Binder variants against a winged helix-turn-helix protein

The target is a winged helix-turn-helix domain-containing protein from Pseudomonadota: MTANTPSPNDTTSHKAQLLAHLMTGARITPLEALQRFNCLSCSQRLGDLRRDNSIPIQSRFITTPTGKKVKEYWLEPSYIQSHKGTV

The starting design is a 70-residue minibinder: MSEKRFNEILLRILSLHKAGNPEAADVIADAFKEMSPYDIEELIDDVAGAIPDPDKRSAFFELFDAVENA

A model of the two together, with the target as the first chain:
């Protein structure tokens, strides 16, 4: 079998994976993006979505009980409901 | 800035800082020259996500501040 198969990495982007995740109503942190999608640069990917596609991704720092601060991202339910057919 | 280049910068900074290498400040300063303000903010946010220890994270933010003010 001659390998003319394209690389699977060309058909899946971190931006697409992150957006699909957020569109379910789930939130994400950079650590979770690394663990779930092997995406080291979650904040940059979501920033590209904000700038290039005008997607209103929200963010805040959250503090764990041990004092750790991590960035958390989400989409508002009103945005998701209004745009679920745009996928 | 491309994801590949951003990741290269991010990993290089984390590696040099973890080793205590003083070159980390020079690498950050050089990176800022090719980064937009959005790239810089996002670099800081992704670095914060990669350093779970709050003491090391605060020390790293002090390094960013020193480079910006130099």
């Amino acid at each position: 079998m001659t390998a003319n198969t394209p690389s699977p990495n060309d058909t899946t982007s971190h931006k697409a994976q992150l957006l699909a995740h957020l569109m379910t109503g789930a939130r994400i942190t950079p650590l979770e993006a690394l663990q779930r999608f092997n995406c080291l640069s979650c904040s940059q990917r979501l920033g590209d979505l904000r700038r290039d596609n005008s997607i209103p991704i929200q963010s805040r720092f959250i503090t764990t009980p041990t004092g750790k601060k991590v960035k958390e991202y989400w989409l508002e339910p009103s945005y998701i409901q209004s745009h679920k057919g745009t996928v | 800035m491309s994801e590949k280049r951003f990741n290269e910068i991010l990993l290089r900074i984390l590696s040099l800082h973890k080793a205590g290498n003083p070159e980390a400040a020079d690498v950050i300063a050089d990176a800022f020259k090719e980064m937009s303000p959005y790239d810089i903010e996002e670099l800081i946010d992704d670095v914060a996500g990669a350093i779970p220890d709050p003491d090391k994270r605060s020390a790293f933010f002090e390094l960013f501040d020193a480079v910006e003010n130099a």

The site on the target includes the loop residues L40 and S41, the helix carrying S43, Q44, R45 and R51, and a strand bearing K69 and K71. The binder meets it with helices 1, 3 and 4. Each step is compared with the template, meaning the best design so far. The structures and binding effects, however plausible, are predictions and not measurements.

Step 1 makes D46->N in binder helix 3, and predicted affinity is far lower. D46 rests against target S41 and S43, hydrogen bonding to the side chain and backbone of S43. The variant cannot be placed reliably on the target. Asparagine is similar in size but neutral, which suggests that the carboxylate matters.

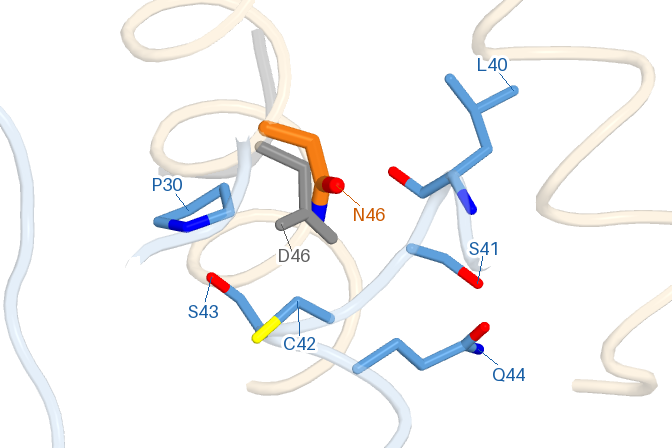
D46->N overlaid on the template pose, with the old side chain gray, the new one orange, and target residues including S41, C42 and S43 blue. In every panel, a dashed line is a polar contact in that particular model; the text follows the consensus of the predictions, so the two can differ.

Step 2, E3->M in helix 1, ranks far worse. The glutamate forms a salt bridge with target R45 and a hydrogen bond with target H14. Methionine is poorly suited to such polar partners, which may be why no dependable binding mode emerges.

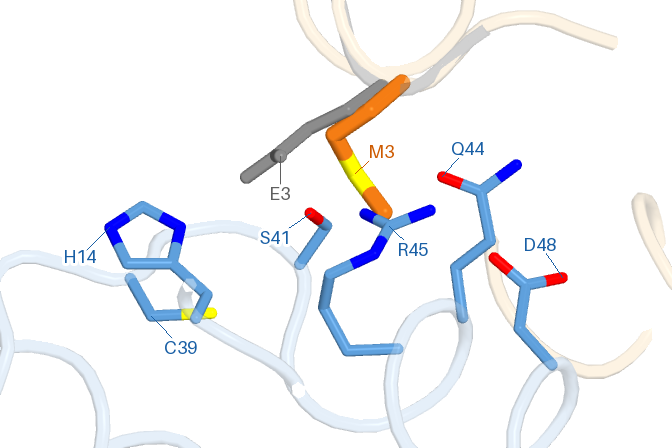
E3->M overlaid on the template pose, near target H14 and R45.

Step 3 tries E3->T, and predicted affinity is about the same. Threonine gives up the salt bridge and the bond to target H14, but still lies against target R45 and hydrogen bonds to it. Taken with the methionine result, this suggests that a polar group is enough here, charged or not. The template keeps E3.

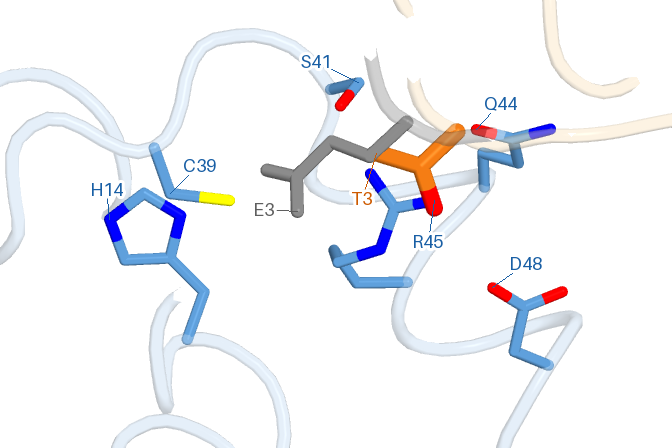
E3->T with target H14, S41 and R45.

In step 4, D45->S in helix 3, the modelled interface deteriorates sharply. D45 forms a salt bridge with target K71, and the variant has no trustworthy pose. Short, neutral serine probably cannot replace that pairing.

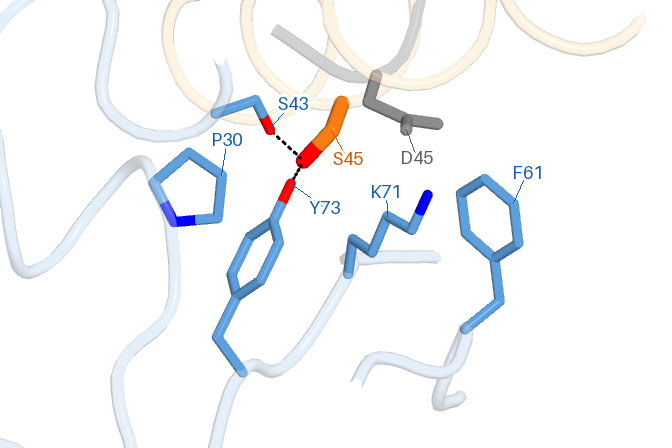
D45->S with target F61, K71 and Y73.

Step 5 introduces A50->L in helix 3, and predicted affinity is far higher. Alanine has no steady contact with the target, whereas leucine reaches target L31 and L34. Covering these hydrophobic side chains is the likely benefit. Binder D46 also gains a hydrogen bond to the backbone of target C42, and binder R57 meets target V70. This variant becomes the template.

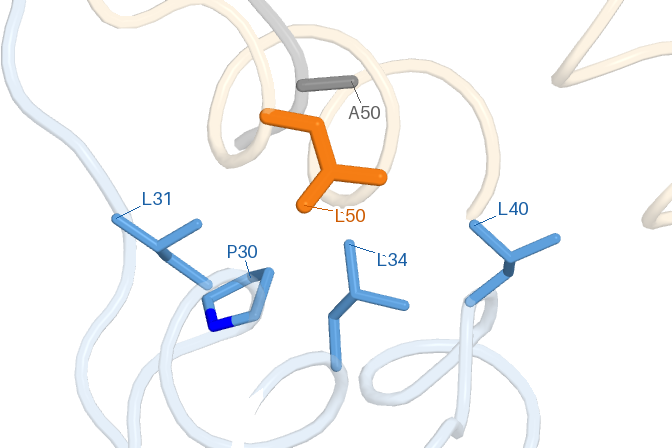
A50->L with target P30, L31 and L34.

Step 6, E42->D in helix 3, leaves the ranking essentially unchanged. The shorter acid still sits against target S43 and Q44 and keeps the salt bridge to target R51, so either length seems to serve. E42 stays.

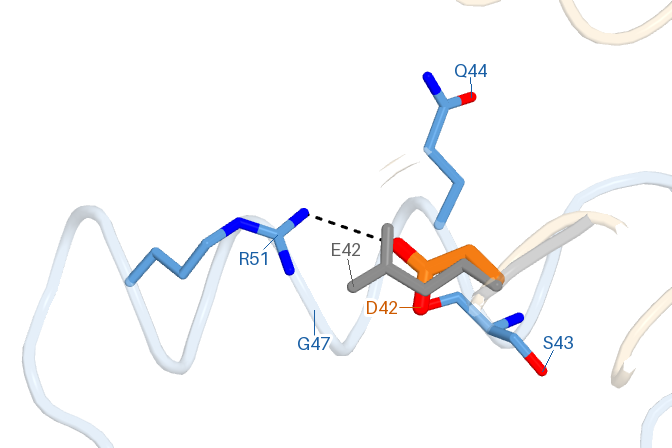
E42->D with target S43, Q44 and R51.

Step 7 makes D46->T, which is expected to hurt badly. In the template, D46 hydrogen bonds to the target backbone at C42, S43 and Q44, as well as to the S43 hydroxyl. With threonine the binder's placement becomes uncertain, as it does with asparagine. A carboxylate suits the exposed backbone amides at the start of a helix, and neither neutral residue appears able to stand in.

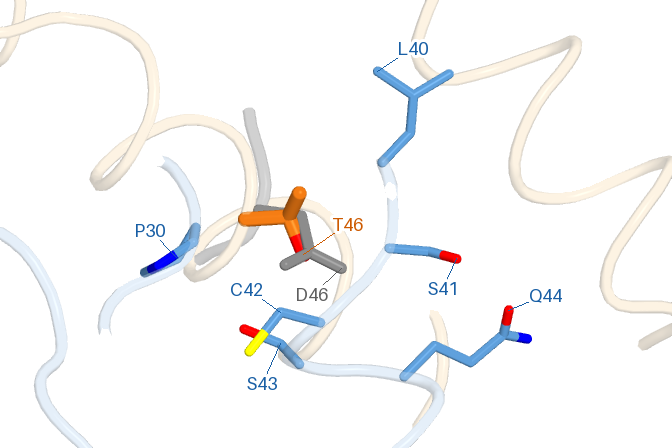
D46->T overlaid on the template pose, near target C42, S43 and Q44.

With E42->Y in step 8, the design ranks far worse. Tyrosine stays against target S43 and Q44 and adds a hydrogen bond to the backbone of target G47, but the salt bridge to target R51 is gone. Binder D39 also comes close to the like-charged target D48. Since aspartate is tolerated at position 42, lost charge is a likely cause, though bulk may contribute.

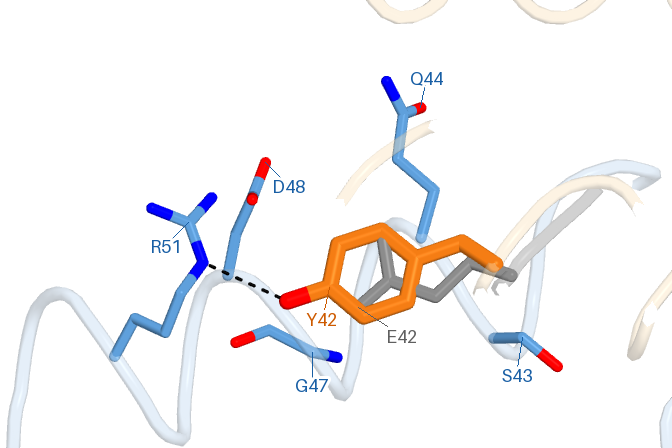
E42->Y with target G47, D48 and R51.

Step 9 is F6->L in helix 1, and predicted affinity is much lower. The phenyl ring spans target S41 and Q44, while leucine reaches only Q44. The backbone hydrogen bond from binder M1 to target Q44 also disappears. Hydrophobic character alone seems insufficient without the breadth of the ring.

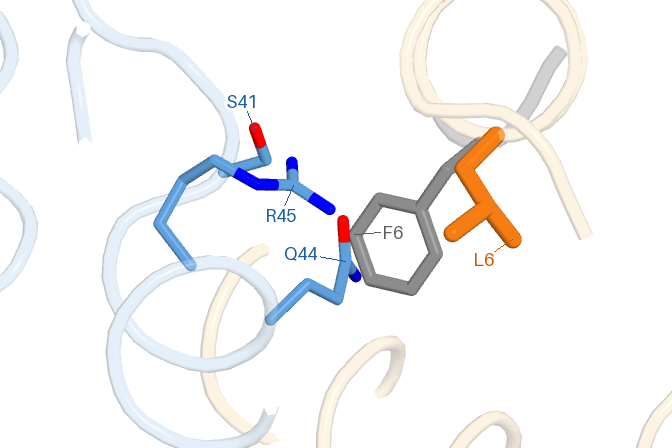
F6->L with target S41, Q44 and R45.

Step 10, Y38->E in helix 3, ranks about level with the template. Tyrosine leans on target R51, and glutamate keeps that contact while adding a salt bridge. The extra pairing may be worth little because binder E42 already engages this arginine. The mutation is not kept.

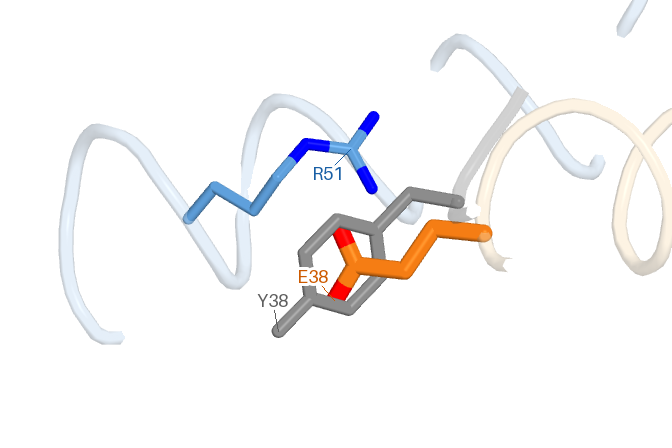
Y38->E with target R51.

Step 11 makes I44->R in helix 3, and the modelled interface improves. Neither side chain touches the target consistently, and the only new contact lies elsewhere, between binder S58 and target K68. That contact also appears in steps 6 and 10 without benefit, so the contacts do not explain the result. R44 joins L50 in the template.

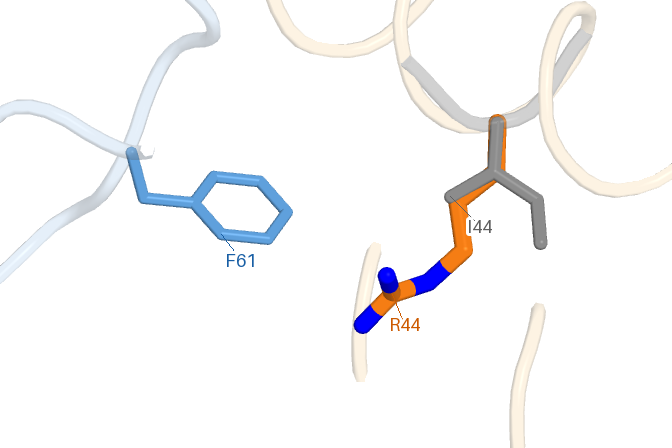
I44->R with target F61.

Step 12, R57->Y in helix 4, is expected to hurt. In this template the arginine lies against target V70. Tyrosine instead contacts target K68 and K69 and hydrogen bonds to the K69 backbone. Elsewhere, binder L50 reaches target L40 and the backbone of binder I51 bonds to target K68, while binder D46 and S58 lose their packing against target C42 and K68, respectively. This mixed exchange points to no clear cause.

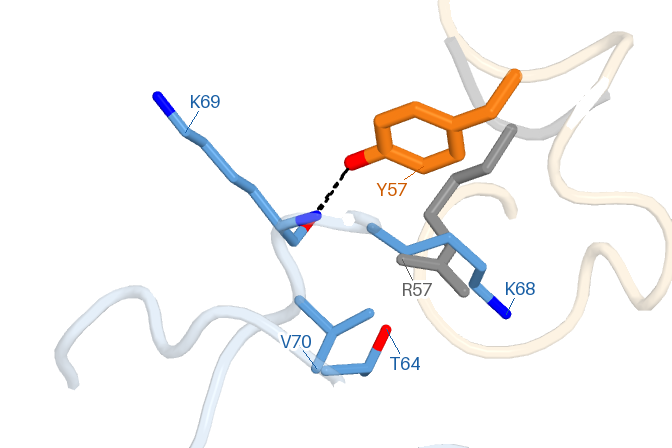
R57->Y with target K68, K69 and V70.

Step 13, R57->N, is expected to help. Asparagine also leaves target V70, settling against target K68 and hydrogen bonding to the backbone of target K69. Binder I51 again bonds to K68, and binder D45 now touches target F61, although binder L10 leaves target L40 and binder R44 nears the like-charged target K71. Tyrosine gives the same new hydrogen bonds, so the advantage may lie in fitting a smaller side chain beside the strand. N57 enters the template.

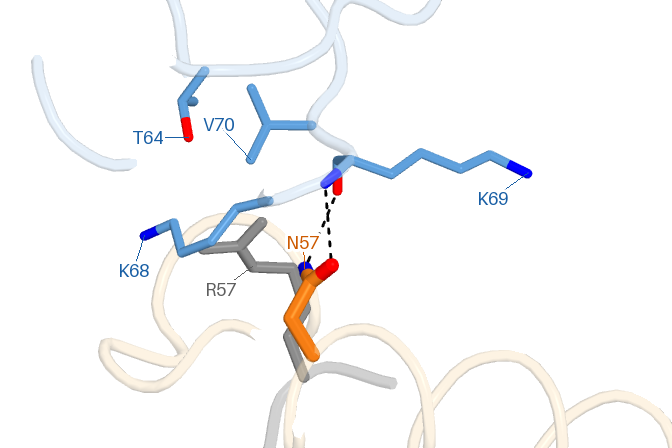
R57->N with target K68, K69 and V70.

Step 14 repeats E42->D on this template, and predicted affinity hardly moves. As before, aspartate preserves the contacts with target S43 and Q44 and the salt bridge to target R51. Binder E3 picks up a hydrogen bond to target S41, with no evident gain. The template retains E42.

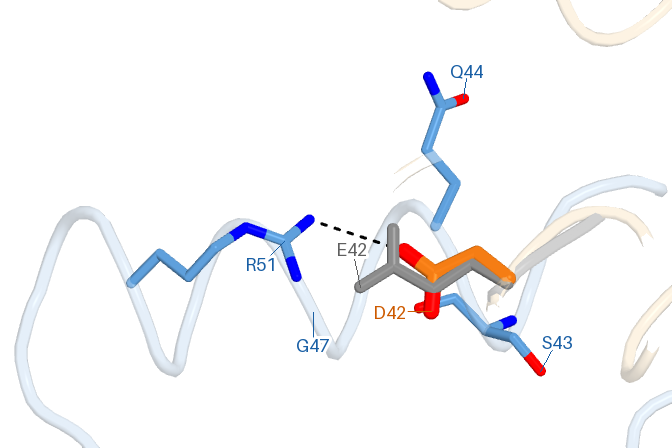
E42->D with target S43, Q44, G47 and R51.

Step 15 changes the binder's N-terminus with M1->Q, and the ranking holds about steady. Both residues hydrogen bond to target Q44 through their own backbone, which probably makes the side chain unimportant. M1 stays.

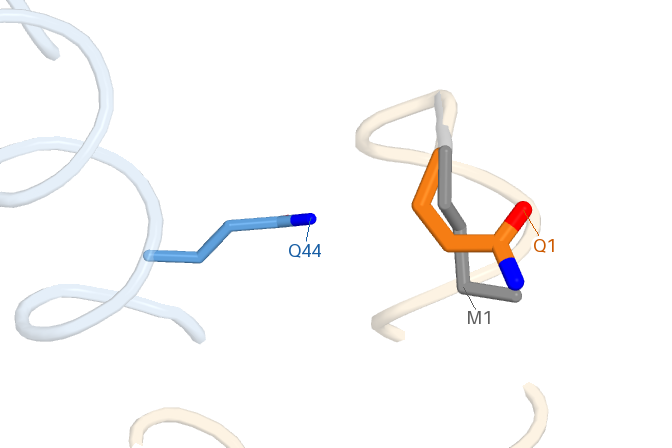
M1->Q with target Q44.

In step 16, G49->Y in helix 3, the modelled interface deteriorates greatly. Glycine only grazes target P30, L31, K68 and V70. Tyrosine presses against P30, L31 and V70 and makes a backbone hydrogen bond to K68, but binder L50 loses its contacts with target P30 and L31. The ring appears to crowd the leucine off its patch, and G49 is retained.

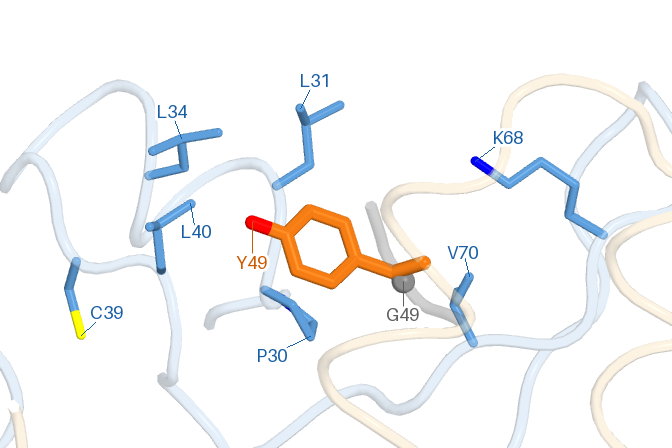
G49->Y with target P30, L31, K68 and V70.

The best design overall carries A50->L, I44->R and R57->N. It ranks far better than the start, and its interface is predicted with confidence.

Its sequence is: MSEKRFNEILLRILSLHKAGNPEAADVIADAFKEMSPYDIEELRDDVAGLIPDPDKNSAFFELFDAVENA

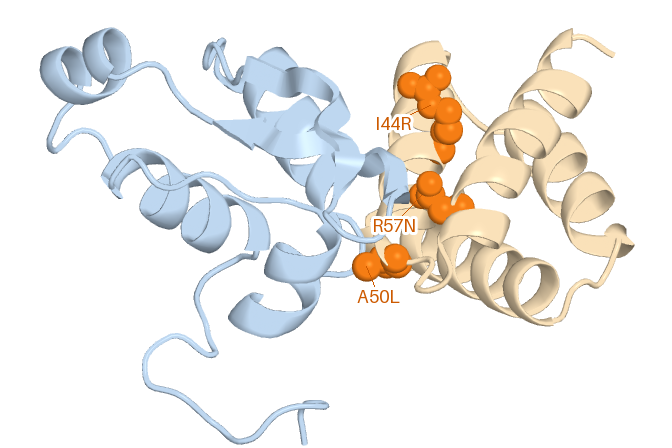
The final complex, with the target pale blue, the binder pale orange, and the mutated side chains R44, L50 and N57 as orange spheres.

For this target, the predictions favor an acidic face on binder helix 3: aspartate at 46 for the target backbone from C42 to Q44, aspartate at 45 for target K71, and either acid at 42 for target R51. Farther along, they favor leucine at 50 against target P30, L31 and L34, with glycine at 49 apparently leaving it room. Helix 1 does best with phenylalanine at 6 over target S41 and Q44, and a hydrogen-bonding residue at 3 for target R45. A compact polar asparagine is preferred at binder position 57, beside target K68 and K69, and arginine at 44 is favored for reasons that remain unclear. The predictions argue against neutral replacements for the acids at 42, 45 and 46, methionine at 3, leucine at 6, and bulky tyrosine at 49 or 57, even where it adds contacts of its own.